Changing a minibinder against a NUDIX domain-containing protein

The target is a NUDIX domain-containing protein from Actinomycetes.

Target sequence: MAAEVWVVDPGFGHVVLVRHHTRGWVPPGGTVEAGEVPRVAAKRELAEEAGVVAELLPVPAAVSVRSFRADYAPTLSLSYGAIVPLDTPLGGETGQPARWHDLDEVWDSMFPQDRDRIRAYVRWLAEQAV

Starting binder sequence: MSKLKKKIKKLLKKLEKAVKGESKAAQKAVKKASKAILKALKGKGKVKKINNPDAWVYIDDDGDIFVNILIR

This is the structural model for those sequences.
Amino acid sequence: MAAEVWVVDPGFGHVVLVRHHTRGWVPPGGTVEAGEVPRVAAKRELAEEAGVVAELLPVPAAVSVRSFRADYAPTLSLSYGAIVPLDTPLGGETGQPARWHDLDEVWDSMFPQDRDRIRAYVRWLAEQAV
Amino acid sequence: MSKLKKKIKKLLKKLEKAVKGESKAAQKAVKKASKAILKALKGKGKVKKINNPDAWVYIDDDGDIFVNILIR
């Protein structure tokens, strides 16, 4: 089981992604460790991979299941949201930079559905803020 | 498909247990999403992308699976 964070700016135009060697640009996240609550794992991974310490929104953004074949082990992910200022400095792990990505641009990812999912969630968040 | 559905059901039960330390709103949202994922997996044959703002379902003939529930 994995946990990740869709970190967006208050203008709802950008998302924080990290450059994974094999997966391309993906949200900060990783495996939920034994005995770890998924929210704690998501916060830990966000700090480790993007250098961002932030409170996550109280209700998760999404639950997803991926498998590349029906006979492979499925992966389950819990995605949280967070809103932080666009001028927030990002830190990355060595060889895995963290960047703000424009939601109107396509990014290179192993998970092509992520852009549309994140954009749909962010649109919904923007409607709540009005 | 039947083996994969059983594995996914087990993972979703683990997720529901793992979020018991979160708010009741978060727990309710996860339980609702878990039920929706299992419902989406009950379909026979090919399941195309569903035009539903809360759900993204893609299952192809090669057995690649993506099921996502946006929580609202």

Every structure here is a prediction, and every judgment about binding is inferred from those predictions rather than measured.

What happens when the binder's first helix changes alanine 18 to isoleucine and valine 19 to methionine? Ala18 rests against the target's Pro38, while Val19 only grazes that proline and Leu78. The calculation has no clear preference, so the starting design remains the running best. Ile18 adds the target's Met1 and Met19 settles against Leu78, but the binder's Leu15 loses the target's Val63 and Leu78. The larger side chains may simply trade one contact for another.

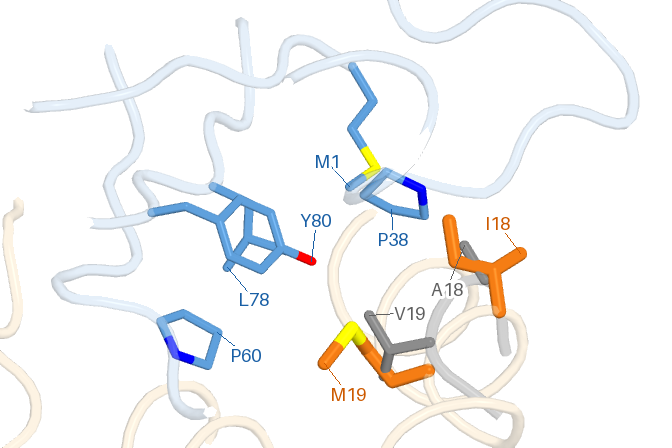
Alanine 18 to isoleucine and valine 19 to methionine near the target's Met1, Pro38 and Leu78, with old side chains gray, new ones orange and target residues blue. Only one of the repeated predictions is pictured each time, with dashes for its possible hydrogen bonds; the discussion ignores those that don't recur across predictions.

How does the binder fare with glutamate 22 to tyrosine and aspartate 64 to isoleucine? Glu22, in a loop, forms a salt bridge with the target's Arg39 and a hydrogen bond to Tyr80; Asp64, in the third strand, touches the target's Phe68. This mutant is strongly disfavored by the calculation. Its position on the target is too uncertain to read contacts from. Losing the charge that pairs with Arg39 is a plausible cause, though either change could be responsible.

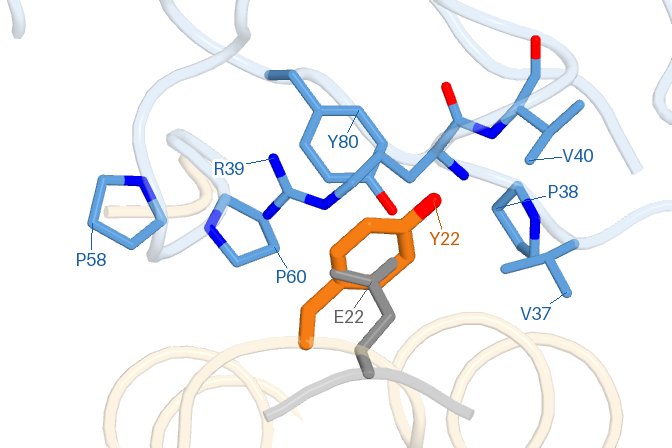
Glutamate 22 to tyrosine, laid onto the earlier design's pose, near the target's Arg39 and Tyr80.

What about alanine 29 to asparagine, isoleucine 71 to alanine and arginine 72 to glycine? The binder's Ala29 brushes the target's Val59. Ile71 lies against the target's Pro60, Ala61 and Ala62, with a backbone hydrogen bond to Ala61, and Arg72 leans on Trp124. The mutant is neither favored nor disfavored, and is set aside. Asn29 and Ala71 both meet Val59, and Gly72 hardly reaches Trp124. Some backbone pairing with the target disappears, but new hydrogen bonds from the binder's Asp60 and Asp64 may compensate.

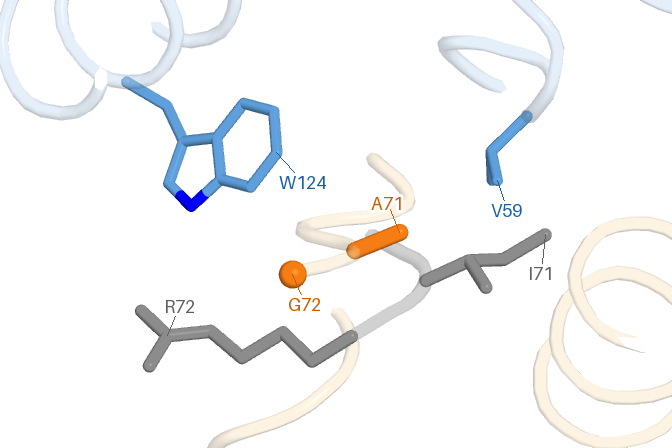
Isoleucine 71 to alanine and arginine 72 to glycine near the target's Val59 and Trp124, with the old binder laid onto the new pose.

How do leucine 12 to proline and alanine 26 to phenylalanine affect the binder's helices? Leu12 contacts the target's Leu76, and Ala26 only skims Pro58 and Pro60. The calculation disfavors the pair by a wide margin. Phe26 reaches the target's Val59, Pro60, Leu78 and Tyr80, but Pro12 keeps no stable contact, and the binder's Leu15 and Ala18 lose partners. Proline cannot donate a helical backbone hydrogen bond, so it may distort the first helix, although crowding by Phe26 is also possible.

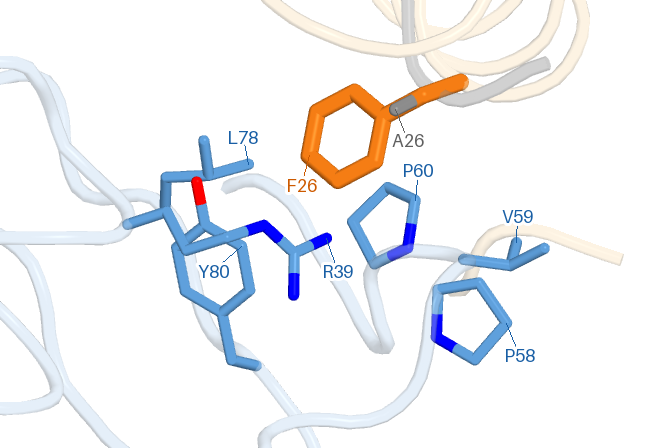
Alanine 26 to phenylalanine beside the target's Val59, Pro60, Leu78 and Tyr80.

What follows from leucine 4 to valine, leucine 15 to phenylalanine and valine 19 to threonine? In the binder's first helix, Leu4 touches the target's Pro74, Leu15 nestles among Met1, Val63, Leu76 and Leu78, and Val19 lies at the fringe. These changes are heavily disfavored. Phe15 keeps the same neighbors, Val4 shifts to the target's Tyr72, and Thr19 just brushes Leu78. The binder's Lys7, Ile8 and Ile37 each lose contact with a target residue, suggesting that the helices sit differently, perhaps to accommodate the bulky ring.

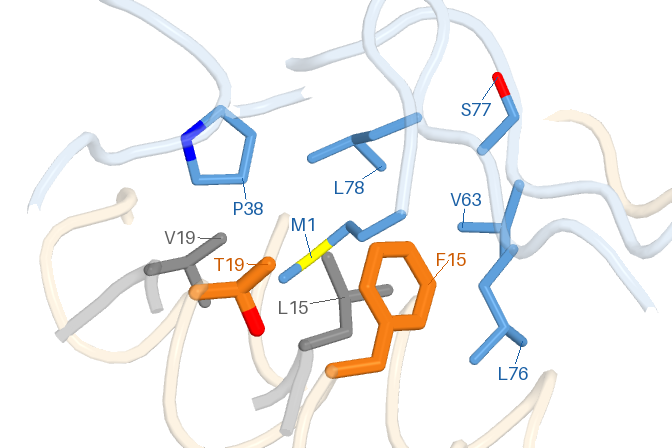
Leucine 15 to phenylalanine and valine 19 to threonine near the target's Met1, Val63, Leu76 and Leu78.

What does the calculation make of leucine 11 to phenylalanine, phenylalanine 66 to serine and arginine 72 to isoleucine? The binder's Leu11 covers the target's Pro74 and Leu76, Phe66 lies against Arg66, Gln113 and Arg117, and Arg72 meets Trp124. It rates the mutant about level with the running best, which stays. Phe11 keeps its partners and Ile72 adds the target's Tyr121, while Ser66 makes only glancing contact and the binder's Asn68 loses its hydrogen bond to Arg117. Gains and losses may cancel.

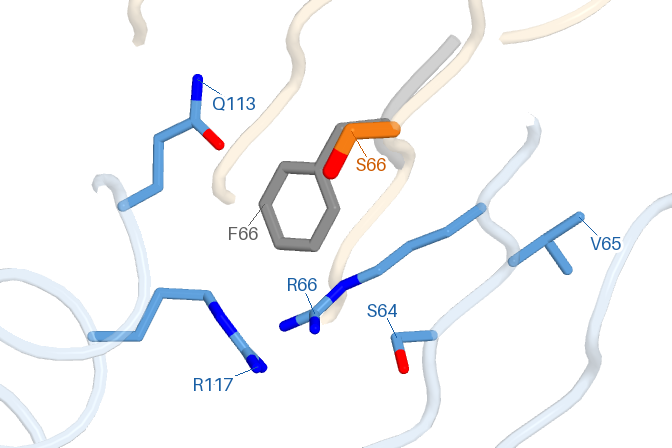
Phenylalanine 66 to serine beside the target's Arg66, Gln113 and Arg117.

What comes of glycine 43 to histidine, isoleucine 65 to valine and leucine 70 to phenylalanine? The binder's Gly43 has no lasting target contact, Ile65 pairs through its backbone with the target's Ser67, and Leu70 touches Trp6. The mutant is favored by the calculation and becomes the running best. His43 stays off the interface and Val65 keeps the pairing, while Phe70 contacts the target's Trp6, Arg117 and Ala120. A broad ring probably covers this helical surface better, though the three changes are not tested separately.

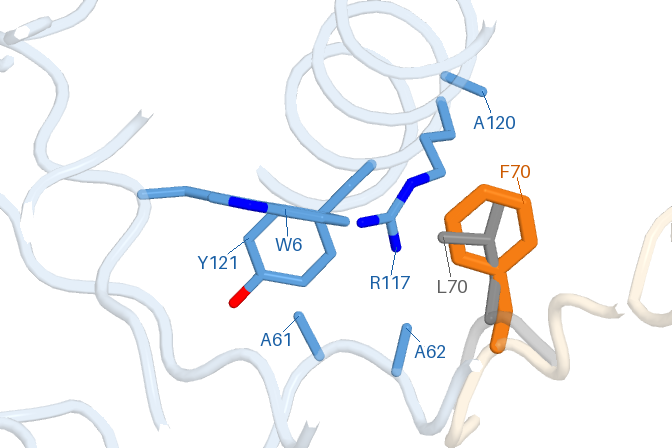
Leucine 70 to phenylalanine among the target's Trp6, Arg117 and Ala120.

Does valine 67 to isoleucine make a difference? The binder's Val67 pairs backbone to backbone with the target's Val65. The calculation is indifferent, and valine stays. Ile67 makes the same pairing, and since both branched side chains suit a strand, the extra carbon probably has little to add.

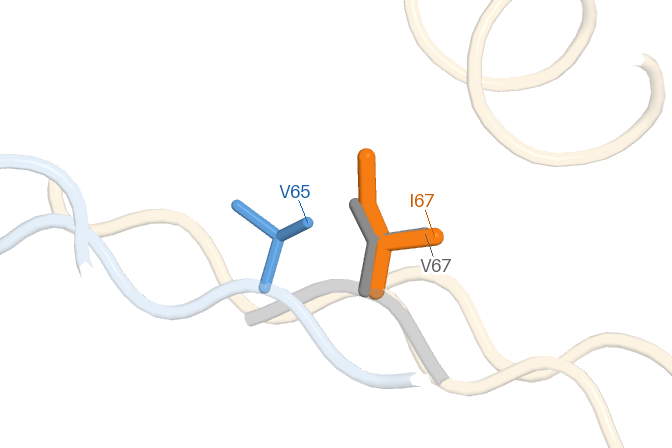
Valine 67 to isoleucine opposite the target's Val65.

Where do alanine 33 to leucine and tryptophan 56 to asparagine lead? Ala33, in the binder's second helix, touches the target's Val63, and Trp56, in its second strand, spreads over Asp116, Arg117 and Ala120. The result is sharply disfavored. Leu33 still meets Val63, but Asn56 has no persistent contact, and several first-helix contacts vanish. Removing the large ring from the target's helix likely costs much, though Leu33 could also wedge the partners apart.

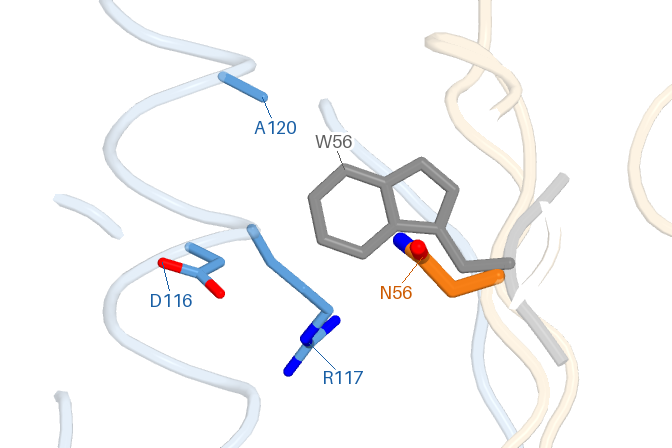
Tryptophan 56 to asparagine near the target's Asp116, Arg117 and Ala120.

What is the effect of asparagine 68 to methionine alone? The binder's Asn68 lies against the target's Arg117 and hydrogen bonds to it. The calculation disfavors this change. Met68 only grazes the target's Val63, Ser64, Val65 and Arg117. It apparently gives up the amide oxygen that suits an arginine without finding close packing in return.

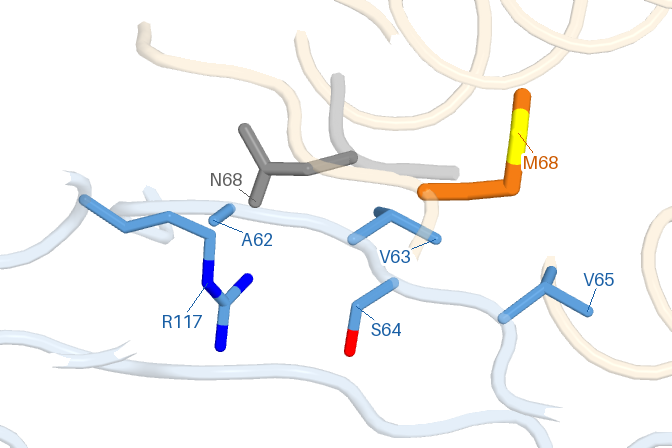
Asparagine 68 to methionine near the target's Ser64, Val65 and Arg117.

How are valine 65 to tryptophan and phenylalanine 70 to methionine received? The binder's Val65 pairs with the target's Ser67, and Phe70 touches Trp6, Arg117 and Ala120. Together they are disfavored. Trp65 keeps the pairing, adds a hydrogen bond to Ser67 and reaches the target's Val65, Arg66 and Pro74; Met70 exchanges Ala120 for Tyr121. These richer contacts do not explain the outcome, though losing the ring at position 70 may matter.

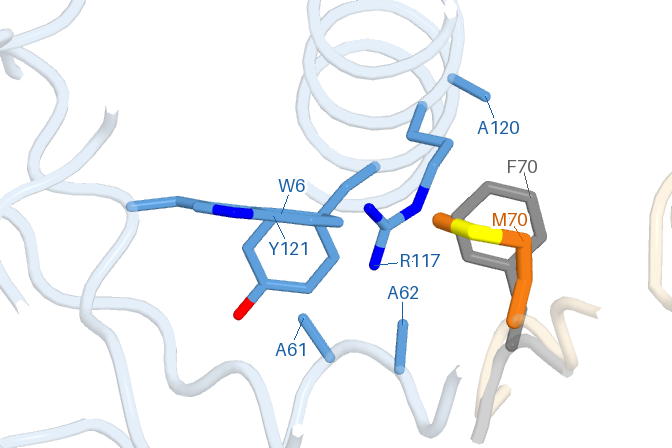
Phenylalanine 70 to methionine among the target's Trp6, Arg117, Ala120 and Tyr121.

What if the binder takes lysine 14 to glutamate and alanine 29 to glycine? Lys14 scarcely reaches the target's Met1, and Ala29 is equally marginal at Val59. The calculation favors this mutant, making it the new running best. Neither new residue holds a target contact. The binder's Lys7 gains a hydrogen bond to the backbone of the target's Tyr72, but other contacts go, so the reason remains unclear.

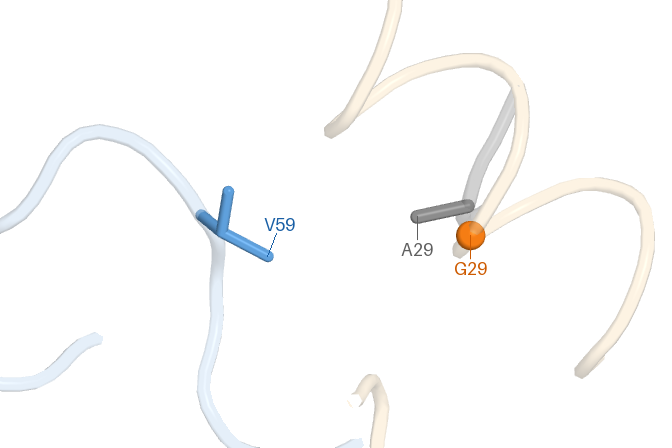
Alanine 29 to glycine near the target's Val59.

How do valine 67 to alanine and arginine 72 to valine compare? The binder's Val67 pairs with the target's Val65, and Arg72 rests on Trp124. This combination is disfavored by the calculation. Ala67 retains the pairing, and Val72 touches both Tyr121 and Trp124 of the target. Since mutants with glycine or isoleucine at 72 hold level, suspicion falls on Ala67, a poorer strand former than valine, but the change is not isolated.

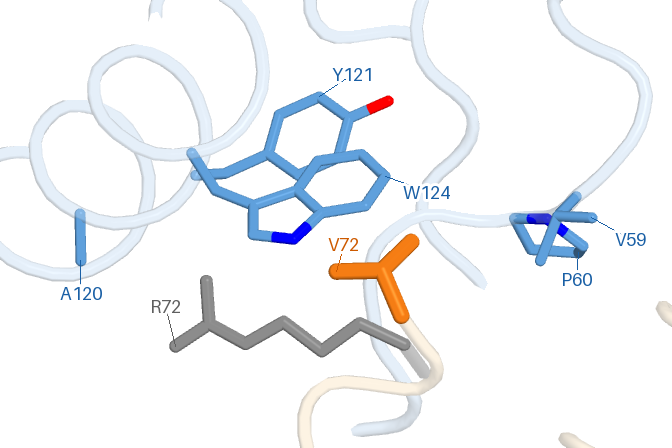
Arginine 72 to valine beside the target's Tyr121 and Trp124.

What does valine 67 to isoleucine do in the current running best? The binder's Val67 still pairs with the target's Val65. Again the calculation shows no preference, and valine is kept. Ile67 preserves the pairing, consistent with either branched residue supporting this strand.

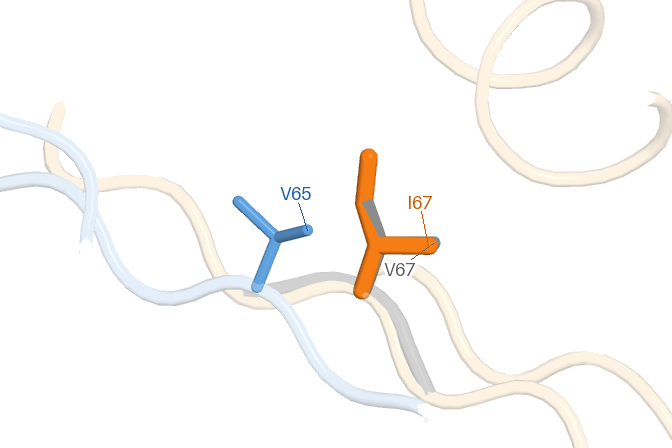
Valine 67 to isoleucine next to the target's Val65.

And asparagine 51 to arginine? Asn51, in the binder's first strand, makes no regular contact with the target. The change is favored by the calculation and joins the running best. Arg51 forms a salt bridge with the target's Asp116, although the binder's Phe70 slips off Trp6. The long, positive side chain probably helps by reaching a negative charge that asparagine leaves unpaired.

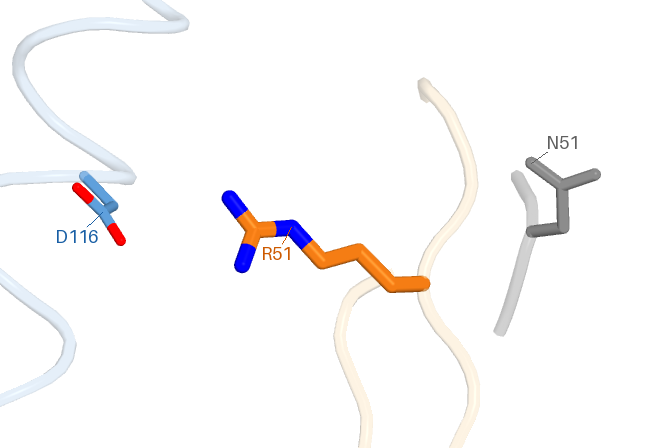
Asparagine 51 to arginine near the target's Asp116, with the old binder laid onto the new pose.

What does glycine 21 to proline do to the loop after the binder's first helix? Gly21 has no consistent target contact. The calculation disfavors the mutant. Pro21 touches the target's Val37, and the binder's Val19 and Glu22 gain contacts too, so the contacts offer no explanation. The loop may need a backbone shape that glycine allows and proline resists.

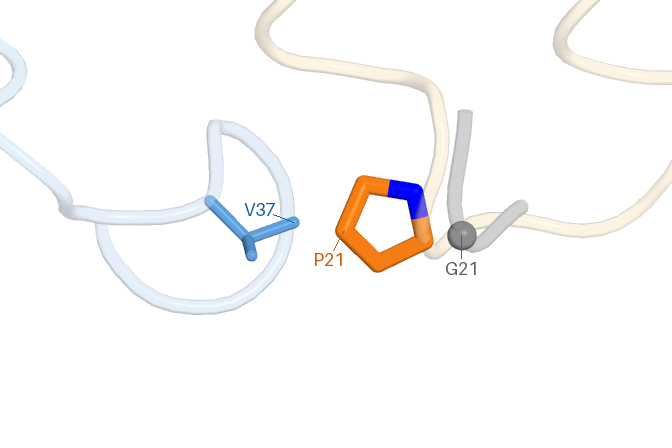
Glycine 21 to proline beside the target's Val37.

How does tyrosine 58 to aspartate turn out? Tyr58, in the binder's second strand, does not reliably touch the target. The mutant is neither favored nor disfavored, so tyrosine remains. Asp58 hydrogen bonds to the target's Gln113, and the binder's Phe70 regains Trp6. The new bond may only repay the cost of drawing aspartate away from water.

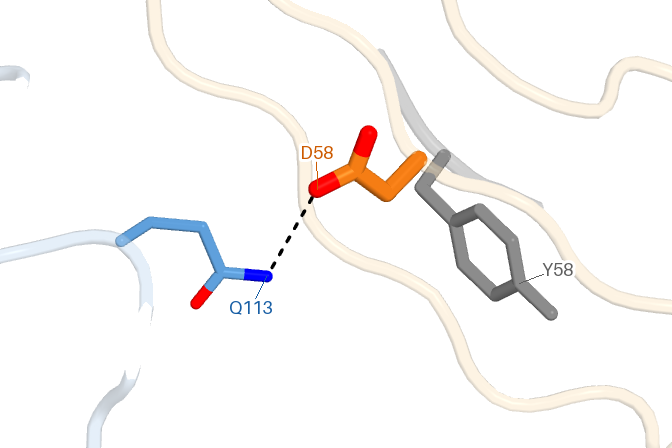
Tyrosine 58 to aspartate near the target's Gln113.

Which design is best overall? It carries lysine 14 to glutamate, alanine 29 to glycine, glycine 43 to histidine, asparagine 51 to arginine, isoleucine 65 to valine and leucine 70 to phenylalanine. The calculation strongly favors it over the start and predicts its interface with confidence.

Final binder sequence: MSKLKKKIKKLLKELEKAVKGESKAAQKGVKKASKAILKALKHKGKVKKIRNPDAWVYIDDDGDVFVNIFIR

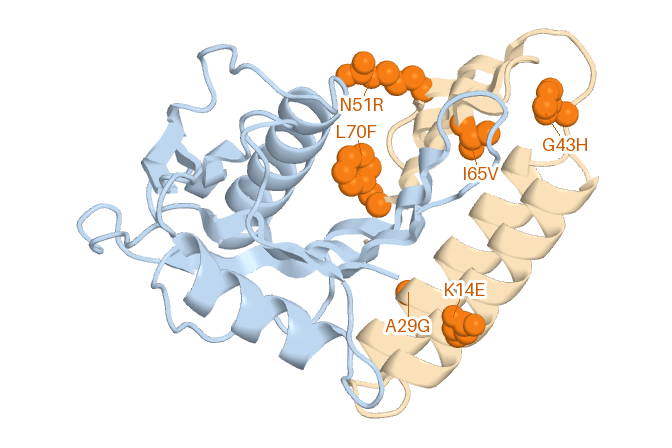
The whole final complex, with the target pale blue, the binder pale orange and side chains that differ from the start as orange spheres.

What, then, does this target want from a binder? The predictions favor a strand whose positions 65, 67 and 69 pair with the backbone of the target's Ser67, Val65 and Val63, with valine or isoleucine at binder position 67. Alongside it, they favor aliphatic helix residues, including the binder's Leu12 and Leu15, over the hydrophobic patch around the target's Val63, Leu76 and Leu78. Against the target's helix at Asp116, Arg117 and Ala120, they favor arginine at binder position 51 and a hydrogen-bonding asparagine at 68, both supported by single changes. Aromatic rings at binder positions 56 and 70, and glutamate at 22 facing the target's Arg39, also appear preferred, on evidence from combined changes.

Binder position 72 seems more forgiving. The predictions argue against methionine at 68 and proline at 21 and, less certainly, against proline within the first helix, extra bulk at 15, 33 or 65, and alanine at 67. Added contacts alone do not ensure better predicted binding.